# A minibinder against a gammaproteobacterial glutathione S-transferase

The starting design is a helical binder of 77 residues, directed at a glutathione S-transferase from Gammaproteobacteria.

Target sequence: MHLYTYDPAPNPRRLTLFLAYKGIELETTQIDLMKGEQLGESFRAINPAGTVPALVLDGGTVMTEVIGICDYLEALHPEKPLFGDGPLARAQVLSWDHHLFLSVFMAIAETLRNGTPAFEDRALPGPFKVTQIPALCERGRSRLAQSWPALDRTLAGRDFLVGNSVTLADIDLLVAMEFAGWIKESVPESCAHLHSWQARTREALGITG

Starting binder: GGEDDEDEERKRAAMVEILLENGAAKTEEEAEDLLDFLSKYSEAFDDLLENFDEYDEDEAAKELIRLVANMASFFDS

This is the structural model for those sequences.
Amino acid sequence: MHLYTYDPAPNPRRLTLFLAYKGIELETTQIDLMKGEQLGESFRAINPAGTVPALVLDGGTVMTEVIGICDYLEALHPEKPLFGDGPLARAQVLSWDHHLFLSVFMAIAETLRNGTPAFEDRALPGPFKVTQIPALCERGRSRLAQSWPALDRTLAGRDFLVGNSVTLADIDLLVAMEFAGWIKESVPESCAHLHSWQARTREALGITG
Amino acid sequence: GGEDDEDEERKRAAMVEILLENGAAKTEEEAEDLLDFLSKYSEAFDDLLENFDEYDEDEAAKELIRLVANMASFFDS
């Protein structure tokens, strides 16, 4: 199987952290999004959506979406589970993945894409031109301001989002916090549980720096 | 880093002007933020910055605007 990715981007980083934690090595090609390589005919022939990461299986099946790729790879490599132990933990990880997408990732993405003049006609992912809506920038910041305290309360008395060890839910939130820095947003200092959780999660994932 | 800051400051000032003139940024602060992002995440920007004086001015401007527009792709993935 072959991975097409771009290490600096947020969604590829979720998969990179997953692979590193589990010790999974994949044959990999970098698709430079800063050069627009994902829009080239050679890559679009592999993945018509023009997105990374994309995992090409030996039979030629192309998998996209980080959660689906991670689910497939954990089924092949069940050791050091990032979907938790057992069906309840797995369901909680999947629930967190979706919740964090709506409450944090989308909030940041809408703020950035609708509030950055250089992203004119790039207000949504994909190959089609989409006009910016400036009001979505403000709604994104408002949503994020509500999300941090809610996450902080959830982490009170917990080491991780699900169970007693790091999961994909924690990877998702960690990457989302990094992503918030791109719009000059940060977790409030009053969210002490989030800050403690961040340090703990970075250590569990072996992130130095 | 660690080079003479005057040469890099001149190139950055020219790039800020390009971004403002082309509507890619509304303020100098916003333009500087875009350049800081590119410096951190774009090897193509590092090449543009290093070789800025070797480019035709119009071609350097087109490349800079293309790099900034491509930042949106970071968030498609």

The binder meets the target mostly through helix 4 and its tail. Its Phe74 lies among target Tyr6, Pro8, Ala9, Met34 and Trp182, and its Phe75 among target Leu112, Phe119, Phe179 and Trp182. Binder Asp76 forms salt bridges with target Arg113 and Arg122. Helix 2 covers target Trp182 and Lys184, and the loop before it runs along target Pro117 and Ala118.

All structures and binding outcomes here are computed, and none has been checked by experiment. Each mutant is built on and compared with the template, the best design up to that point.

## The C-terminal tail and flanking contacts

I'd call A24V, F37M, F74Y and D76G together a heavy loser for predicted binding. The mutant cannot be placed reliably on the target, so its contacts are unknown. Gly76 necessarily gives up the aspartate's pairing with the target arginines, and Tyr74 brings a hydroxyl to a largely nonpolar site. Either could be costly, but neither is tested alone.

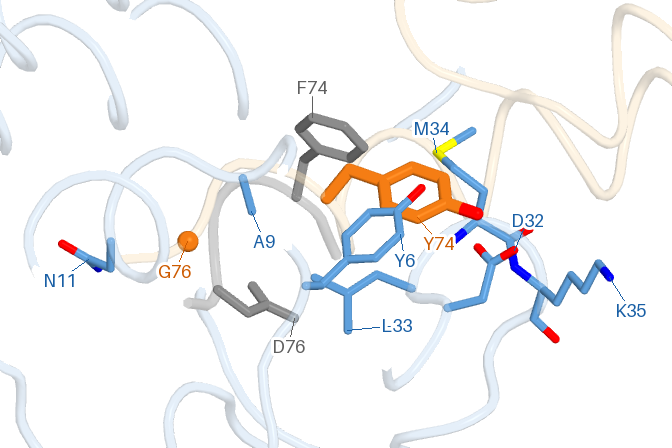
F74Y and D76G, with the mutant overlaid on the earlier pose near target Tyr6, Leu33 and Met34; old side chains are gray, new ones orange and target residues blue. The close-ups each come from a single predicted structure, whose polar contacts are dashed; the discussion ignores those that don't recur across predictions.

For A24Y, E30Q, I65K and S77N versus the template, the predicted advantage goes to the mutant. Gln30 hydrogen-bonds to the backbone of target Gly115, which Glu30 only grazed; an amide can donate a hydrogen bond where a carboxylate cannot. Asn77 holds target Asn11 and Val52, as serine did, and also reaches Leu33. Tyr24 retains the backbone bond to target Ala118, while Lys65 stays clear of the target. The credit cannot be divided, and all four swaps enter the template.

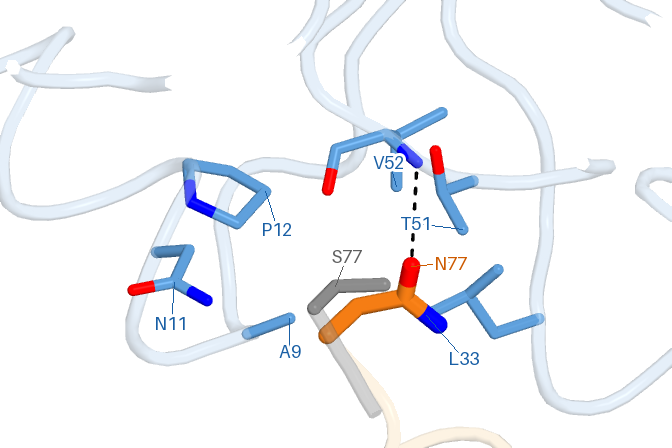
S77N beside target Asn11, Leu33 and Val52.

Y41F with A69E seems not to matter for predicted binding. Phe41 rests against target Pro8 and Trp182 just as tyrosine did, adding a backbone hydrogen bond to Tyr6. Glu69 loses the backbone bond that Ala69 made with target Arg122. Elsewhere, binder Asp36 pairs with target Lys184, and binder Phe75 trades Trp182 for Ile183. Gains and losses may cancel, and the template stays.

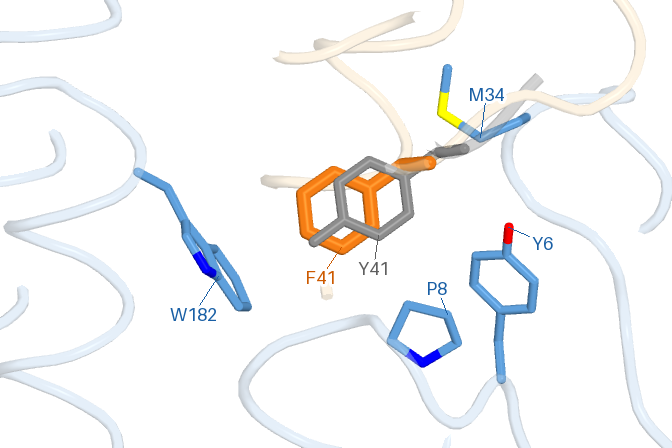
Y41F among target Tyr6, Pro8, Met34 and Trp182.

## Helix 4 and the loop before helix 2

Adding A72K and F74M should make binding weaker. Lys72 bonds to the backbone of target Ala118 but leaves Arg122, an unwelcoming neighbor for another positive charge. Met74 touches much of the target pocket, though it lets go of Pro10, and a flexible chain may fill the space less well than a ring. Both swaps are dropped.

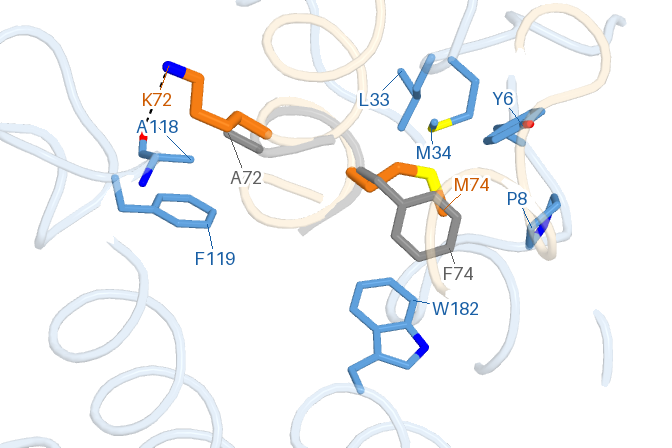
A72K and F74M with target Tyr6, Pro8, Met34, Ala118 and Phe119.

Grafting E43D, N70T, F75M and N77D onto the template greatly loosens its predicted grip. No dependable pose emerges. Each swap disturbs a working binder residue: Glu43 pairs with target Lys35, Asn70 bonds to the backbone of target Met34, Phe75 lies against target Leu112 and Trp182, and Asn77 secures the tail. The cause cannot be narrowed further.

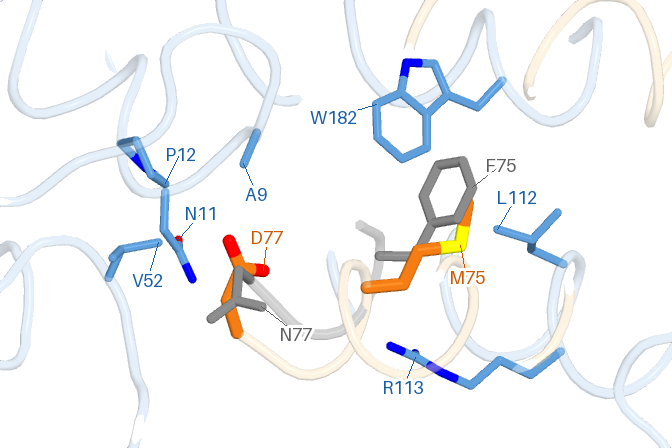
N77D and F75M near target Asn11, Val52, Leu112 and Trp182.

With A25S and K26L in place, the binder is predicted to underperform the template. Leu26 leans on target Pro117 as lysine did, while Ser25 loses alanine's faint touch there. Binder Tyr24 also loses its backbone bond to target Ala118, and binder Met71 parts from Phe119. This suggests that the loop shifts, with nothing gained from the greasier side chain.

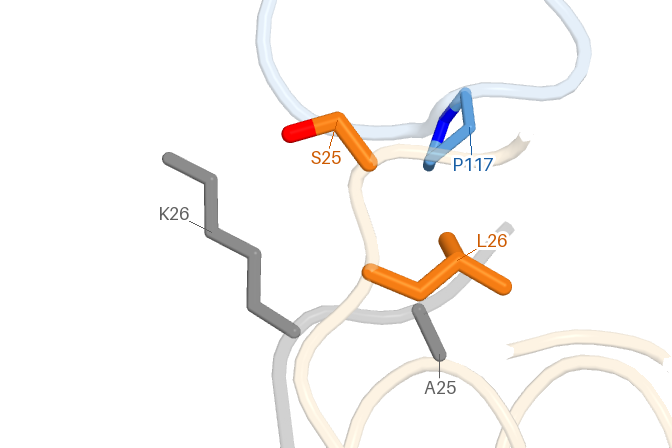
A25S and K26L next to target Pro117.

## Helix 2 and the edges of the site

I'd call L34K, F37I, Y41V and N77D a big loser in the binding prediction. The model finds no convincing placement. The swaps at 37 and 41 replace the binder's rings over target Trp182 with smaller, branched side chains. Lys34 puts a charge where leucine had little target contact and may have supported the binder's own fold. Any of these could contribute, as could Asp77.

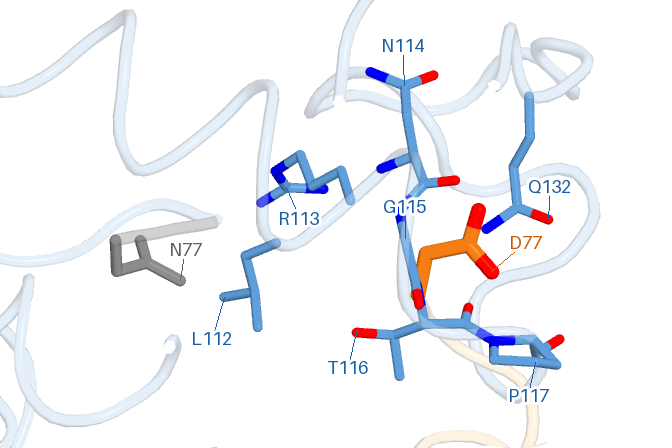
N77D, with the mutant overlaid on the earlier pose, near target Leu112, Arg113, Thr116 and Pro117.

For A72S and N77D versus the template, the computed advantage lies with the template by a wide margin. Ser72 keeps alanine's contacts with target Phe119 and Arg122 and adds hydrogen bonds. Asp77 still bonds to target Asn11, but loses Leu33 and Val52 and sits close to target Glu65. Repulsion between the carboxylates is a plausible cause. It fits the poor showing of every Asp77 mutant, although that swap never appears alone.

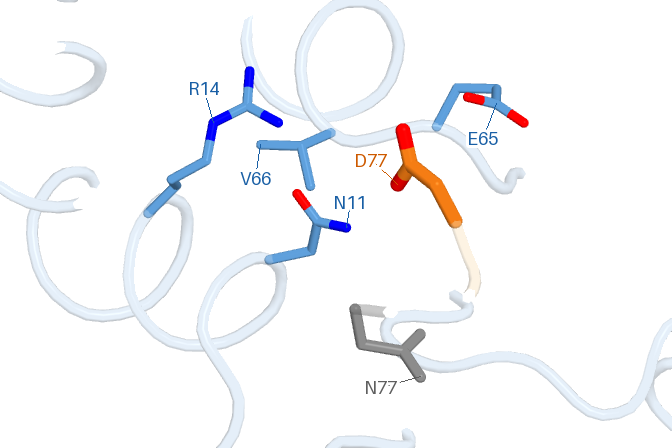
N77D, with the old binder overlaid on the new pose, near target Asn11, Arg14 and Glu65.

F37V with E43P seems to hurt predicted binding. Val37 still meets target Trp182 but no longer reaches Met34. Pro43 gives up the salt bridge to target Lys35, and its rigid backbone may alter helix 3 of the binder. Binder Phe75 also loses its backbone bond to target Arg113, and new nonpolar contacts elsewhere apparently fail to compensate.

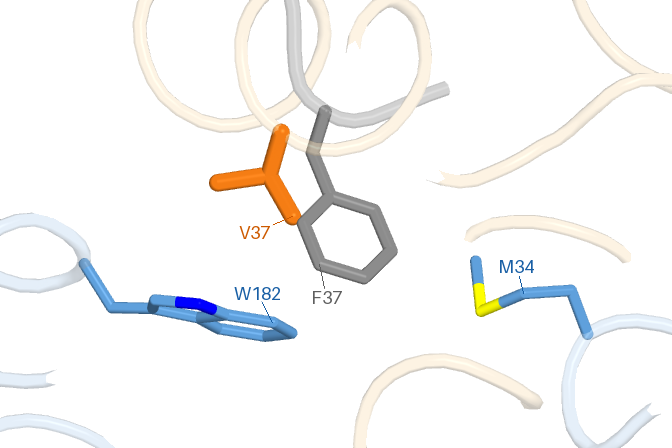
F37V beside target Met34 and Trp182.

Adding Y24T and Q30R should make binding much weaker. Thr24 only skims target Pro117 and Ala118, without the backbone bond or the close fit of tyrosine. Arg30 hydrogen-bonds to target Thr116 in place of the Gly115 backbone. Both swaps loosen or move a hold on the same target loop, which probably explains the size of the loss.

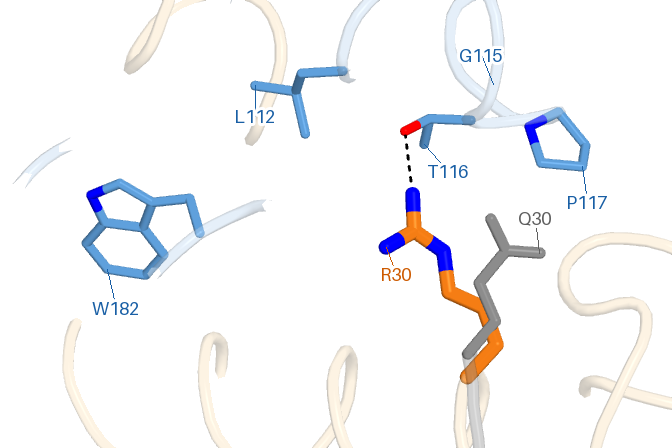
Q30R near target Gly115, Thr116 and Pro117.

## The surfaces around target Phe119 and Trp182

Grafting Y41F and A72I onto the template improves its modelled grip. Phe41 keeps target Pro8 and Trp182, and Ile72 offers target Phe119 and Arg122 more nonpolar surface than alanine did. As in the earlier Y41F mutant, binder Asp36 finds target Lys184 and binder Phe75 moves from Trp182 to Ile183. That mutant only tied, which points toward Ile72, but it also carried A69E, so the attribution is uncertain. Both swaps join the template.

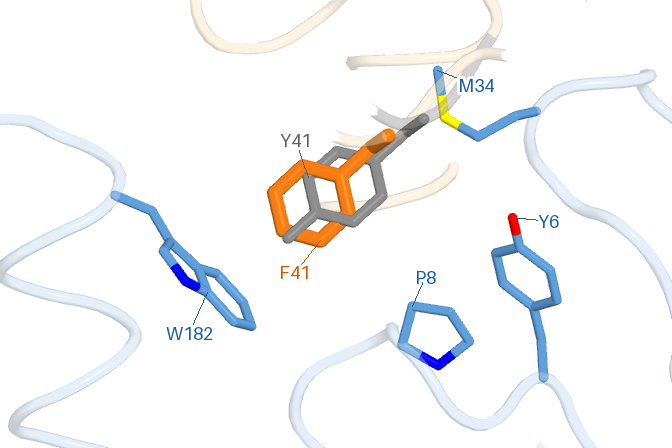
Y41F with target Tyr6, Pro8, Met34 and Trp182.

With F74M and F75S in place, the binder is expected to fall short of the template. Met74 picks up target Leu33 but loses Ala9 and Pro10. Ser75 hydrogen-bonds to target Arg113 and still touches Phe119, yet is too short to reach Leu112, Phe179 or Ile183. A polar contact seems a poor exchange for a buried ring.

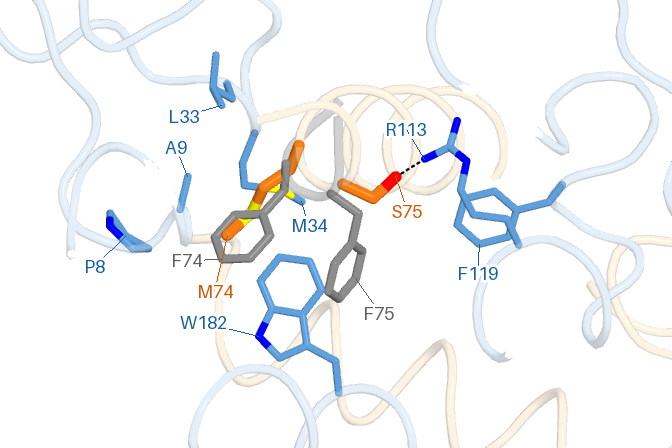
F74M and F75S among target Pro8, Met34, Arg113, Phe119 and Trp182.

I'd call Y24G with F37Y a major loser for predicted binding. Gly24 keeps the backbone bond to target Ala118 but has no side chain to lay against it, and may make the loop floppier. Tyr37 leaves target Met34 and bonds to the backbone of Gly181 and Trp182. Meanwhile, binder Asp36 loses target Lys184, and binder Phe75 loses Ile183 and its bond to Arg113. The new hydrogen bonds may come at the price of a shifted interface.

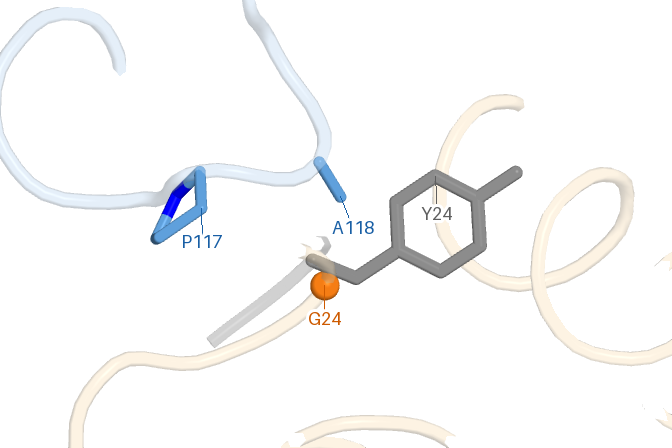
Y24G beside target Pro117 and Ala118.

For Q30E and F75M versus the template, the prediction strongly favors the template. Returning to glutamate at 30 removes the hydrogen bond to target Gly115. Met75 keeps target Leu112 and Phe119 and gains Trp182, but loses Phe179, Ile183 and the bond to Arg113. Binder Phe74 slips off target Pro8 and Pro10 as well, so the disturbance appears to spread to the adjacent pocket.

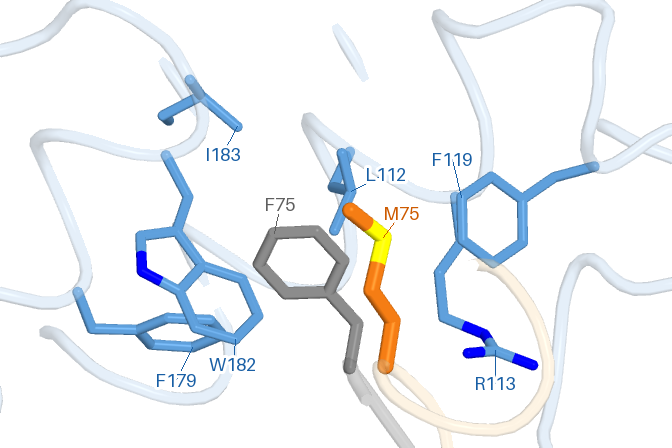
F75M among target Leu112, Phe119, Phe179, Trp182 and Ile183.

I72V with S73D seems to help predicted binding. Val72 retains target Phe119 and Arg122 and also touches Ala118. Asp73 preserves serine's hydrogen bond to target Gln38 and adds a salt bridge with Arg122. Unlike Asp77, this carboxylate has a positive partner, which may account for the different result. The swaps are carried forward as a pair, their separate effects unknown.

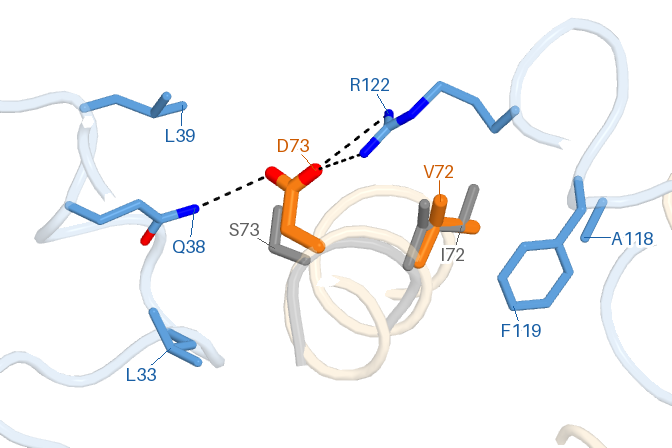
I72V and S73D near target Gln38, Ala118, Phe119 and Arg122.

Adding F74L and F75Y should weaken binding greatly. Leu74 loses target Pro8 and Pro10. Tyr75 bonds to the backbone of target Phe105 and Ala109 but gives up Phe119, Ile183 and the bond to Arg113, and binder Asp36 separates from target Lys184. Satisfying the hydroxyl may draw the ring out of place just as the neighboring pocket is less well filled.

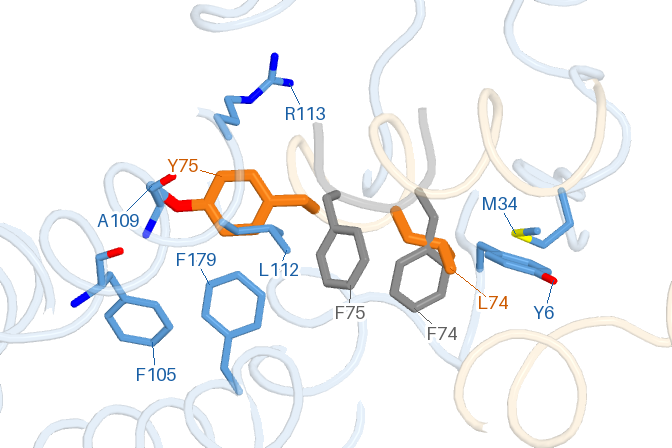
F74L and F75Y with target Tyr6, Met34, Phe105, Ala109 and Leu112.

## The whole interface

The best design is the I72V and S73D mutant. It differs from the start by A24Y, E30Q, Y41F, I65K, A72V, S73D and S77N. Its modelled interface is confident, and it is predicted to bind far better than the starting design.

Final binder: GGEDDEDEERKRAAMVEILLENGYAKTEEQAEDLLDFLSKFSEAFDDLLENFDEYDEDEAAKELKRLVANMVDFFDN

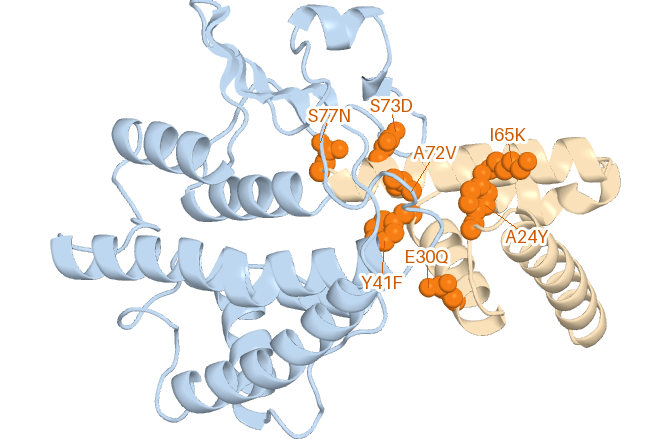
The final complex, with the target pale blue, the binder pale orange and side chains that differ from the start as orange spheres.

The predictions favor phenylalanine at binder positions 74 and 75, one against target Tyr6, Pro8 and Met34 and the other against Leu112, Phe119 and Phe179. They favor a branched nonpolar residue at 72 beside target Phe119, and aspartates at 73 and 76 facing the target arginines. Position 77, with target Glu65 nearby, suits a neutral asparagine.

Around this center, the preferred binder has Tyr24 and Gln30 holding the target loop from Gly115 to Ala118. It has phenylalanines at 37 and 41 over target Met34 and Trp182, with Asp33 and Asp36 facing target Lys184.

Because the swaps come in groups, these preferences are inferences. The predictions argue against a negative charge at 77, any of the tested replacements for Phe37, Phe74 or Phe75, lysine or serine at 72, a charge at 30, and threonine or glycine at 24. They also caution against trading a snug nonpolar fit for an extra hydrogen bond.